The surface this binder covers is mostly helical. Alanine, valine, leucine and phenylalanine make greasy patches on it, arginines and acidic residues lie among them, and a few loop residues fill in the edges. It belongs to the glycerol-3-phosphate dehydrogenase NAD-dependent C-terminal domain-containing protein from Actinomycetota, and the sequence shown may be one domain of it. The binder is a 94-residue minibinder. Everything here is computed, not measured: both the structures and the verdicts on binding come from modelled complexes and how their interfaces score.

Target sequence: MKNVVAIGVGMCDGLADEFGVEAMTNAKAFVFSRGLVEMARMARALGGKAETILGLAGAGDLFVTALAGRNGKFGRLLGEGLTPAQALDKMQTTVEGYANARAAAALADKYDLELPVVDVIAKVIHYGLSPREAIERLVSASVEEEL

Starting binder sequence: SKKNKKKKKKVKKRLYKIFRKMLSDKDFKILKKIFKKKLKKKMKKGDVTVEEMYEILVEALEEFLKMIQKNILKKMKKFRKKSGKKKKKKKKKN

Backbone model:
């Protein structure tokens, strides 16, 4: 869950050469904040309380620290144009983001949750969606109609 | 209780620390303003529990996201306008 969001945030950094640093700085803030809302929605669907959301916010401080780690680096490589296989080859570790993204998507389906950030990142990782198209879908989504 | 009031202060401080790290100063001030406004409105109806404070934060984030998304869309449109002007000189005859 947080690993998937961290990939998305790093992906914005990788896209800065293509879309401009200013736009991607705003996109990072969007992905981060949307990811927190999606994590809170998932935690609540699992029977959590506001204190469970607080636990996610406490983990959010660790999440910010982890953005400098493997998930953020993986996302940057994807945004720079590497395939998931190429990006993994440059890193020292396995693809835990694959399992996390699939598990999050399965939970979203089970609880009828709309998790747009989780969805597009899973599609980049597992279904060949380009990082460019992923960000465009997130930014161009209707702000009103479905929410 | 005194423990609940102290816990709310600690939670609030942690949340501000996180968002200040991840957001620009401008965006952080926007989110903080939305959150404070919603919190103040709820407090007029009675005491606010820690749980209610977190629900208000989620509501504030959802409103904040709508404003950010619109700003990104505006910047993308502005970027396309500038890109169109830059395309004055084209080498399509190669």
């Amino acid at each position: 869950m947080k690993n998937v969001v961290a990939i998305g945030v790093g992906m914005c950094d990788g896209l800065a050469d293509e879309f401009g640093v200013e736009a991607m700085t705003n996109a990072k803030a969007f992905v981060f904040s949307r990811g927190l809302v999606e994590m809170a929605r998932m935690a609540r669907a699992l029977g959590g309380k506001a204190e469970t959301i607080l636990g996610l916010a406490g983990a959010g401080d660790l999440f910010v620290t982890a953005l400098a780690g493997r998930n953020g680096k993986f996302g940057r490589l994807l945004g720079e144009g590497l395939t998931p296989a190429q990006a993994l080859d440059k890193m020292q570790t396995t693809v835990e983001g694959y399992a996390n993204a699939r598990a999050a998507a399965a939970l979203a389906d089970k609880y009828d949750l709309e998790l747009p950030v989780v969805d597009v990142i899973a599609k980049v990782i597992h279904y060949g969606l380009s990082p460019r198209e992923a960000i465009e879908r997130l930014v161009s989504a209707s702000v009103e109609e479905e929410l | 209780s005194k423990k609940n009031k102290k816990k709310k202060k600690k939670v609030k401080k942690r949340l501000y620390k996180i968002f200040r790290k991840m957001l620009s100063d401008k965006d952080f001030k926007i989110l903080k303003k939305i959150f404070k406004k919603k919190l103040k409105k709820k407090m007029k109806k009675g005491d606010v529990t820690v749980e209610e404070m977190y629900e208000i934060l989620v509501e504030a984030l959802e409103e904040f996201l709508k404003m950010i998304q619109k700003n990104i869309l505006k910047k993308m449109k502005k970027f396309r306008k500038k890109s169109g002007k830059k395309k004055k000189k084209k080498k399509k005859k190669n």

In the starting model, two binder helices do most of the work. Helix 1 sets I18, F19 and M22 against the target's F32 and its neighbours, while K21 forms a salt bridge with the target's D61. Helix 3 runs past the target's R41, R34, F30 and V139, using Y54, L61, E62, L65, Q69 and I72. Each variant below changes the current lead, which at first is this starting design.

What happens with R to E at position 14, on the binder's helix 1?

Prediction: predicted binding is unchanged, and the current lead stays. R14 has no steady contact with the target, and neither does E14. Reversing a charge probably matters little where nothing on the target is close enough to feel it.

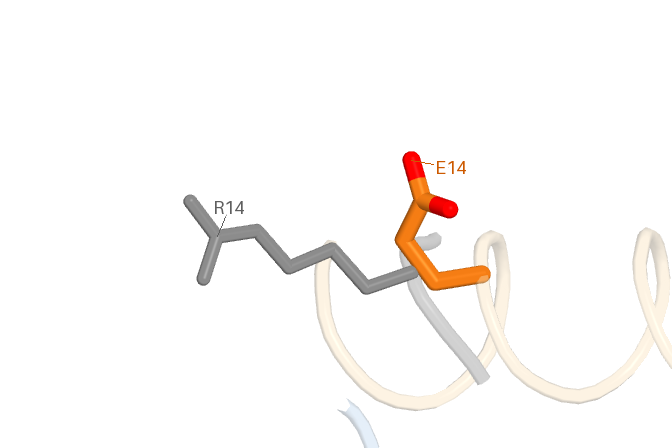
Binder mutation R14E, with the old side chain in gray and the new one in orange; no target residue (blue) is close enough to be drawn. Here and below, any dashes link polar atoms that lie close in one sampled model; the text counts only contacts that most of the models share.

What if four mutations arrive together: L to W at 23, in a loop, and E to W at 62, F to L at 64 and Q to W at 69, all on helix 3?

Prediction: predicted affinity decreases sharply, so the lead is kept. Before the change, L23 touches the target's A29, E62 pairs with R41, F64 rests on S33, and Q69 hydrogen-bonds to the backbone of L138, V139 and A141. The variant has no trustworthy modelled placement, so its new contacts cannot be read. Two polar side chains give way to bulky aromatic ones, which may contribute, but no single mutation can be blamed.

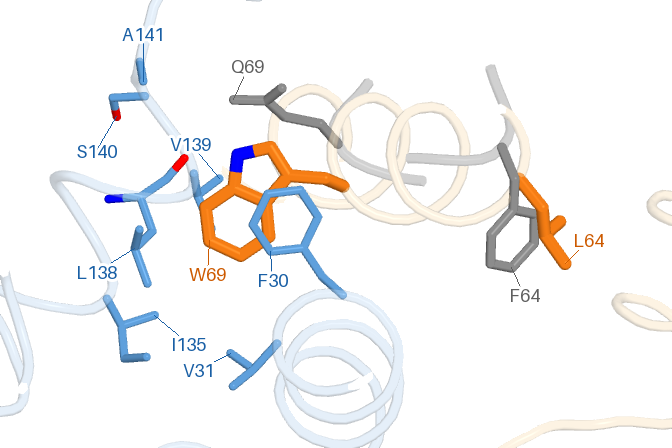
Binder mutations Q69W and F64L, laid onto the earlier design's pose, near target residues F30, V31, I135, L138, V139, S140 and A141.

What does L to A at position 65, in the middle of helix 3, do?

Prediction: computed binding goes up, and A65 joins the current lead. L65 touches the target's F30, S33 and R34; A65 keeps only F30. Nearby, the binder's V58 gains A40, and L61 trades V37 for S33 and L36. The smaller side chain makes fewer contacts of its own, so the contacts alone do not explain the gain.

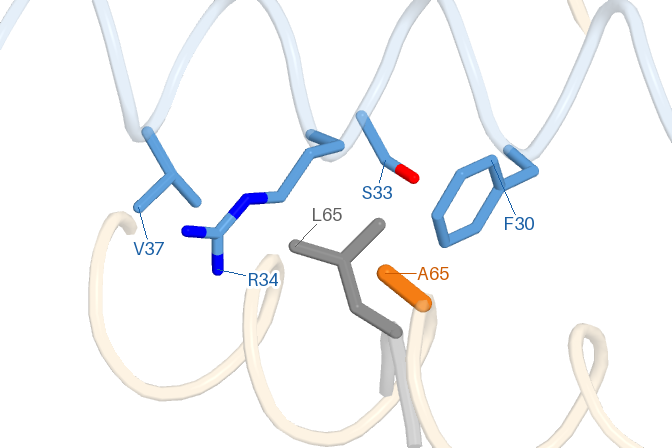
Binder mutation L65A, near target residues F30, S33, R34 and V37.

How does the lead respond to L to W at 23, V to M at 50, L to F at 61 and I to A at 68?

Prediction: predicted binding is strongly reduced, and none of the four is kept. W23 holds A29 and adds F32, but M50 loses V50's contact with the target's L54. F61 keeps L36 and loses S33, while A68 keeps F30 and loses A29. Less greasy contact along helix 3 is a plausible reason, though the four effects cannot be separated.

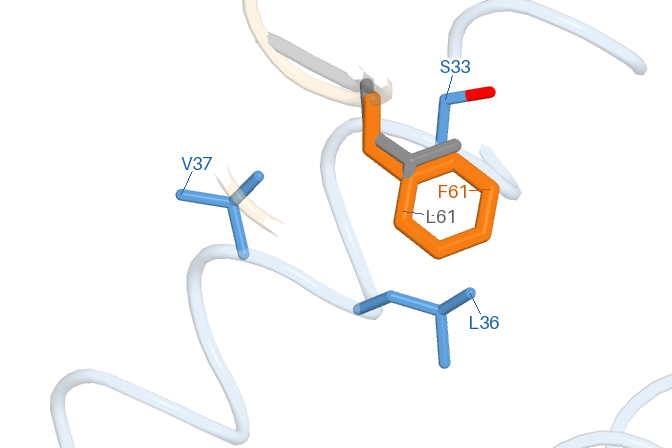
Binder mutation L61F, near target residues S33, L36 and V37.

Would E to D at position 51, near the start of helix 3, matter?

Prediction: predicted affinity holds level, and E51 remains in the lead. The binder's E51 touches the target's A50, whereas D51 touches I53 instead. The charge is the same and only the length differs, so a small change of neighbour may simply be tolerated.

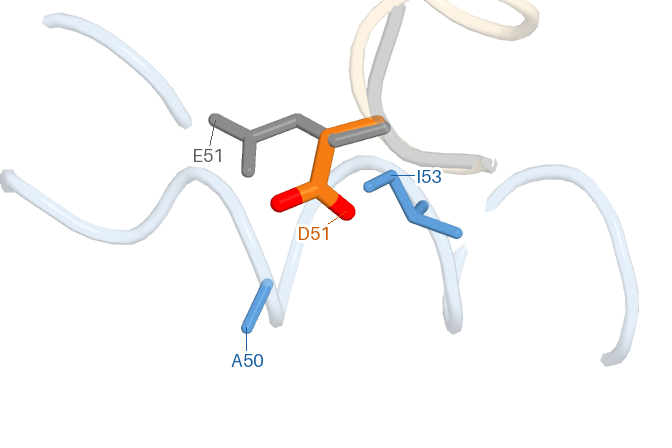
Binder mutation E51D, near target residues A50 and I53.

What about Q to S at position 69, where helix 3 passes the target's F30 and V139?

Prediction: predicted binding is unchanged, so Q69 stays for now. Q69 touches both of those residues and hydrogen-bonds to the backbone of L138 and V139. S69 keeps F30 and makes a hydrogen bond with S142. One polar partner may stand in for the others, since both side chains can hydrogen-bond.

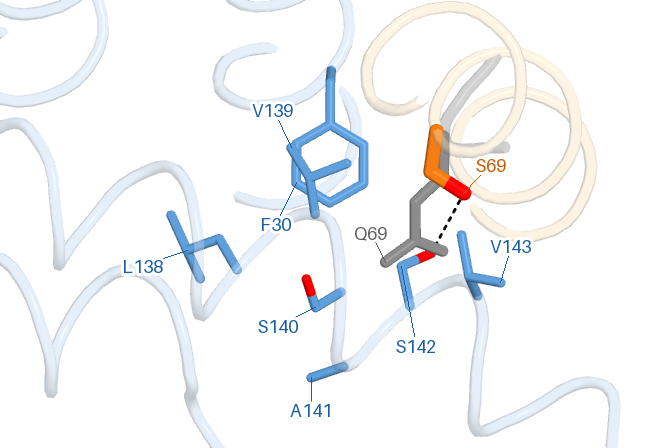
Binder mutation Q69S, near target residues F30, L138, V139, S140, A141, S142 and V143.

And I to V at position 18, on the face of helix 1 that meets the target?

Prediction: computed binding neither rises nor falls, and I18 is retained. I18 reaches the target's F32, G60 and D61, while the shorter V18 holds only G60. Both are greasy and branched, which may be enough here.

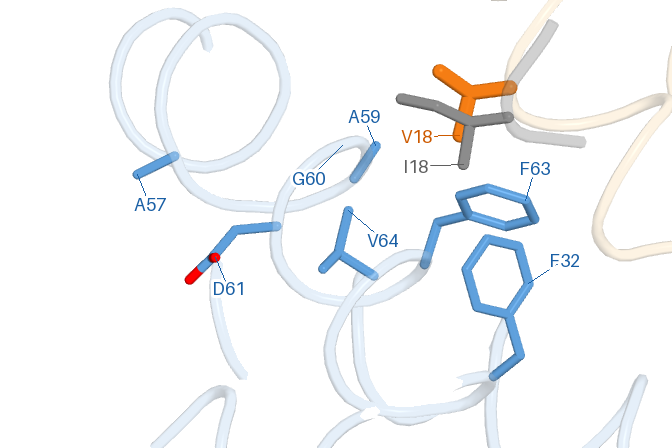
Binder mutation I18V, near target residues F32, A57, A59, G60, D61, F63 and V64.

Now four at once: R to Y at 14, E to V at 51, E to D at 62 and I to F at 68. Where does the prediction go?

Prediction: predicted affinity decreases, and the lead stands. In the current lead's model R14 pairs with the target's D61; Y14 touches A57 instead, although the binder's K17 picks up D61. V51 keeps A50. D62 holds R34 but loses R41, and F68 adds N26 to A29 and F30. Losing a charge pair with R41 may hurt, but the variant does not isolate that mutation.

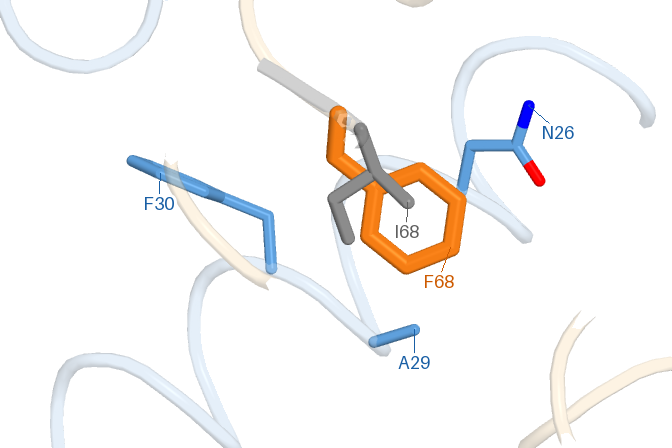
Binder mutation I68F, near target residues N26, A29 and F30.

Position 65 now holds alanine. What does A to W do there?

Prediction: predicted binding comes out level, and A65 remains. W65 touches F30, S33 and R34, where A65 touches only F30. Around it, the binder's E62 loses its salt bridge with R34. The extra aromatic contact may be offset by that lost charge pair.

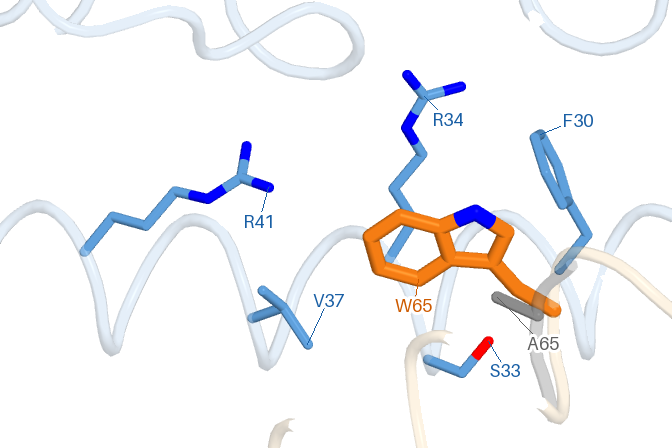
Binder mutation A65W, near target residues F30, S33, R34, V37 and R41.

What follows from I to T at position 72, further along helix 3?

Prediction: predicted binding is improved, and T72 enters the current lead beside A65. I72 touches the target's N26, A27, F30 and V139; T72 keeps A27 and V139. Fewer contacts do not account for a gain by themselves. Threonine's mix of polar and greasy character may suit a spot beside the polar N26.

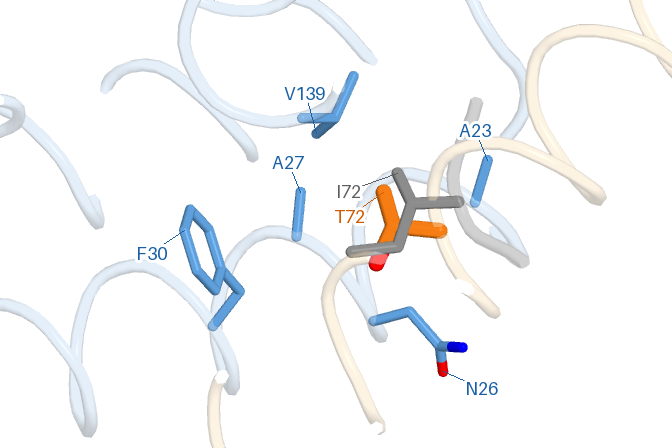
Binder mutation I72T, near target residues A23, N26, A27, F30 and V139.

Next door, N71 only grazes the target's N26. What does N to E change?

Prediction: predicted affinity is unmoved, and N71 stays. E71 gains a hydrogen bond with N26. A single polar contact at the edge of an interface may add little, because water can satisfy the same groups.

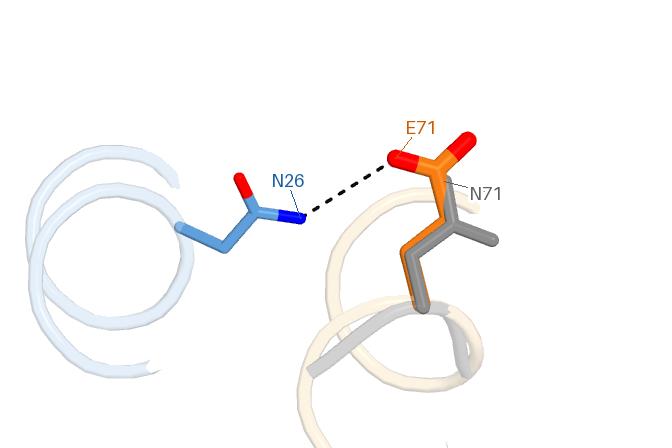
Binder mutation N71E, near target residue N26.

Does I to V at position 18 behave differently on this newer lead?

Prediction: it does not; computed binding is again unchanged, and I18 stays. I18 now touches the target's A57 and G60, and V18 keeps G60. Elsewhere the binder's K7 forms a salt bridge with the target's E51. The modest loss of greasy bulk again seems tolerable.

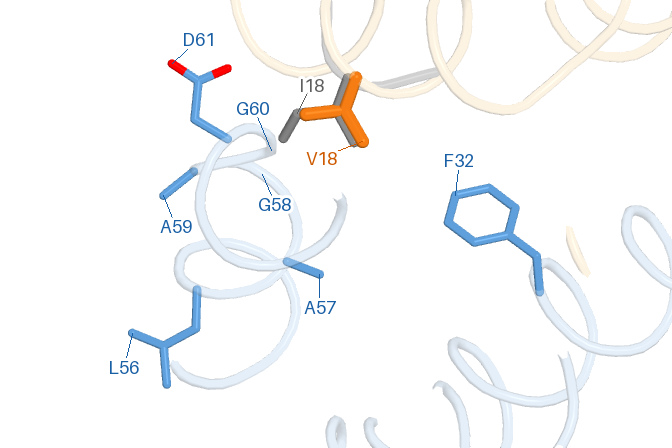
Binder mutation I18V on the newer lead, near target residues F32, L56, A57, G58, A59, G60 and D61.

What if N71 becomes T rather than E?

Prediction: predicted binding stays where it was, and so does N71. T71, like E71, gains a hydrogen bond with the target's N26. The side chain's exact identity seems to matter little at this edge.

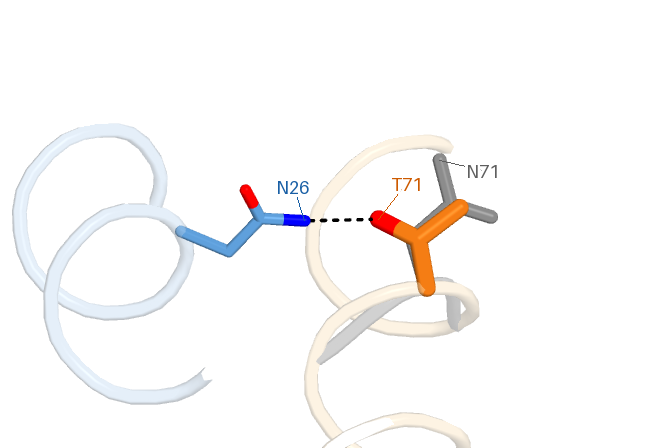
Binder mutation N71T, near target residue N26.

How does the lead take F to M at 19, A to E at 65, L to Q at 73 and F to L at 79?

Prediction: predicted affinity falls heavily, and the lead is unchanged. F19 touches the target's F32 and L36, but M19 has no steady contact. E65 forms a salt bridge with R34, while the binder's E62 loses its own. Q73 still touches V139, and L79 keeps F19 of the target but drops E18 and G20. Two aromatic side chains are lost, a likely cost, though the shares cannot be told apart.

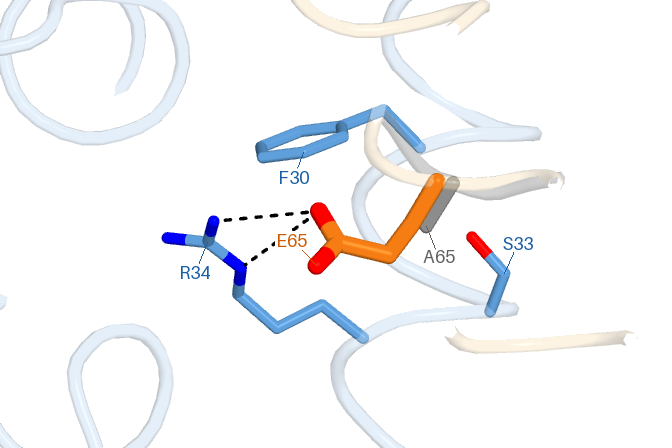
Binder mutation A65E, near target residues F30, S33 and R34.

Finally, D to N at 27, on helix 2, joins I to M at 68, Q to S at 69 and N to E at 71. What is the result?

Prediction: computed binding goes up, and all four mutations are carried into the lead. N27 hydrogen-bonds with the target's N26, where D27 only brushed A29. M68 keeps A29 and F30, S69 keeps F30 and V139 and bonds with S142, and E71 rests on N26. T72, already present, now hydrogen-bonds to the backbone of N26 and A27. Better polar matching around N26 is a reasonable inference, but the credit belongs to the set: serine at 69 and glutamate at 71 each made no difference alone on earlier leads, and the other two were never tried alone.

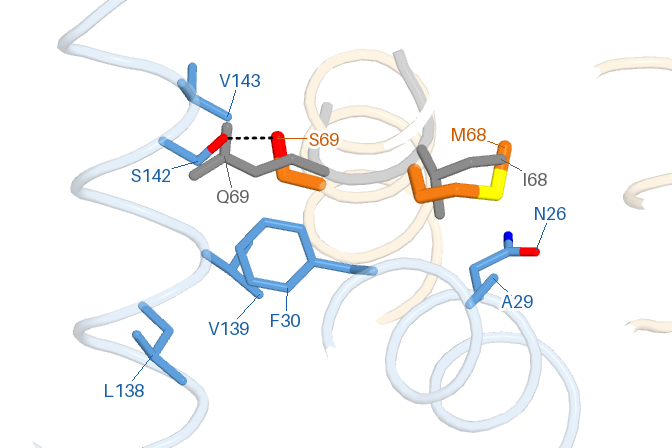
Binder mutations Q69S and I68M, near target residues N26, A29, F30, L138, V139, S142 and V143.

That last variant is the overall best. It carries L65A, I72T, D27N, I68M, Q69S and N71E, and its predicted binding is far better than the starting design's.

Final binder sequence: SKKNKKKKKKVKKRLYKIFRKMLSDKNFKILKKIFKKKLKKKMKKGDVTVEEMYEILVEALEEFAKMMSKETLKKMKKFRKKSGKKKKKKKKKN

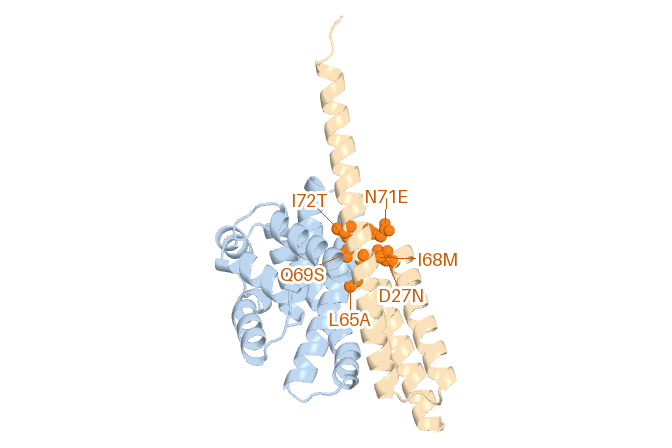
The whole final complex, with the target in pale blue, the binder in pale orange and the side chains that differ from the start as orange spheres.

What does this target want from a binder? The predictions favor a greasy face on helix 1, where I18, F19 and M22 meet A57, G60, F32 and V64. Valine serves as well as isoleucine at 18, while methionine at 19 appears only in a sharply losing set. On helix 3, L61 covers S33 and L36, and an acid at 62 can pair with R41. Position 65 does better with alanine than leucine, and tryptophan brings no further gain. Position 72 favors threonine over isoleucine. Position 69 accepts glutamine or serine, both able to hydrogen-bond, and 71 tolerates asparagine, glutamate or threonine. Methionine at 68 belongs to a winning set, and alanine and phenylalanine there to losing ones, so that preference stays tentative. The thing to avoid is assuming that more bulk or more contacts means better predicted binding. Caution also suits replacing polar side chains at 62 and 69 with tryptophan, or aromatic ones at 19 and 79 with smaller groups, though those warnings rest on combined mutations.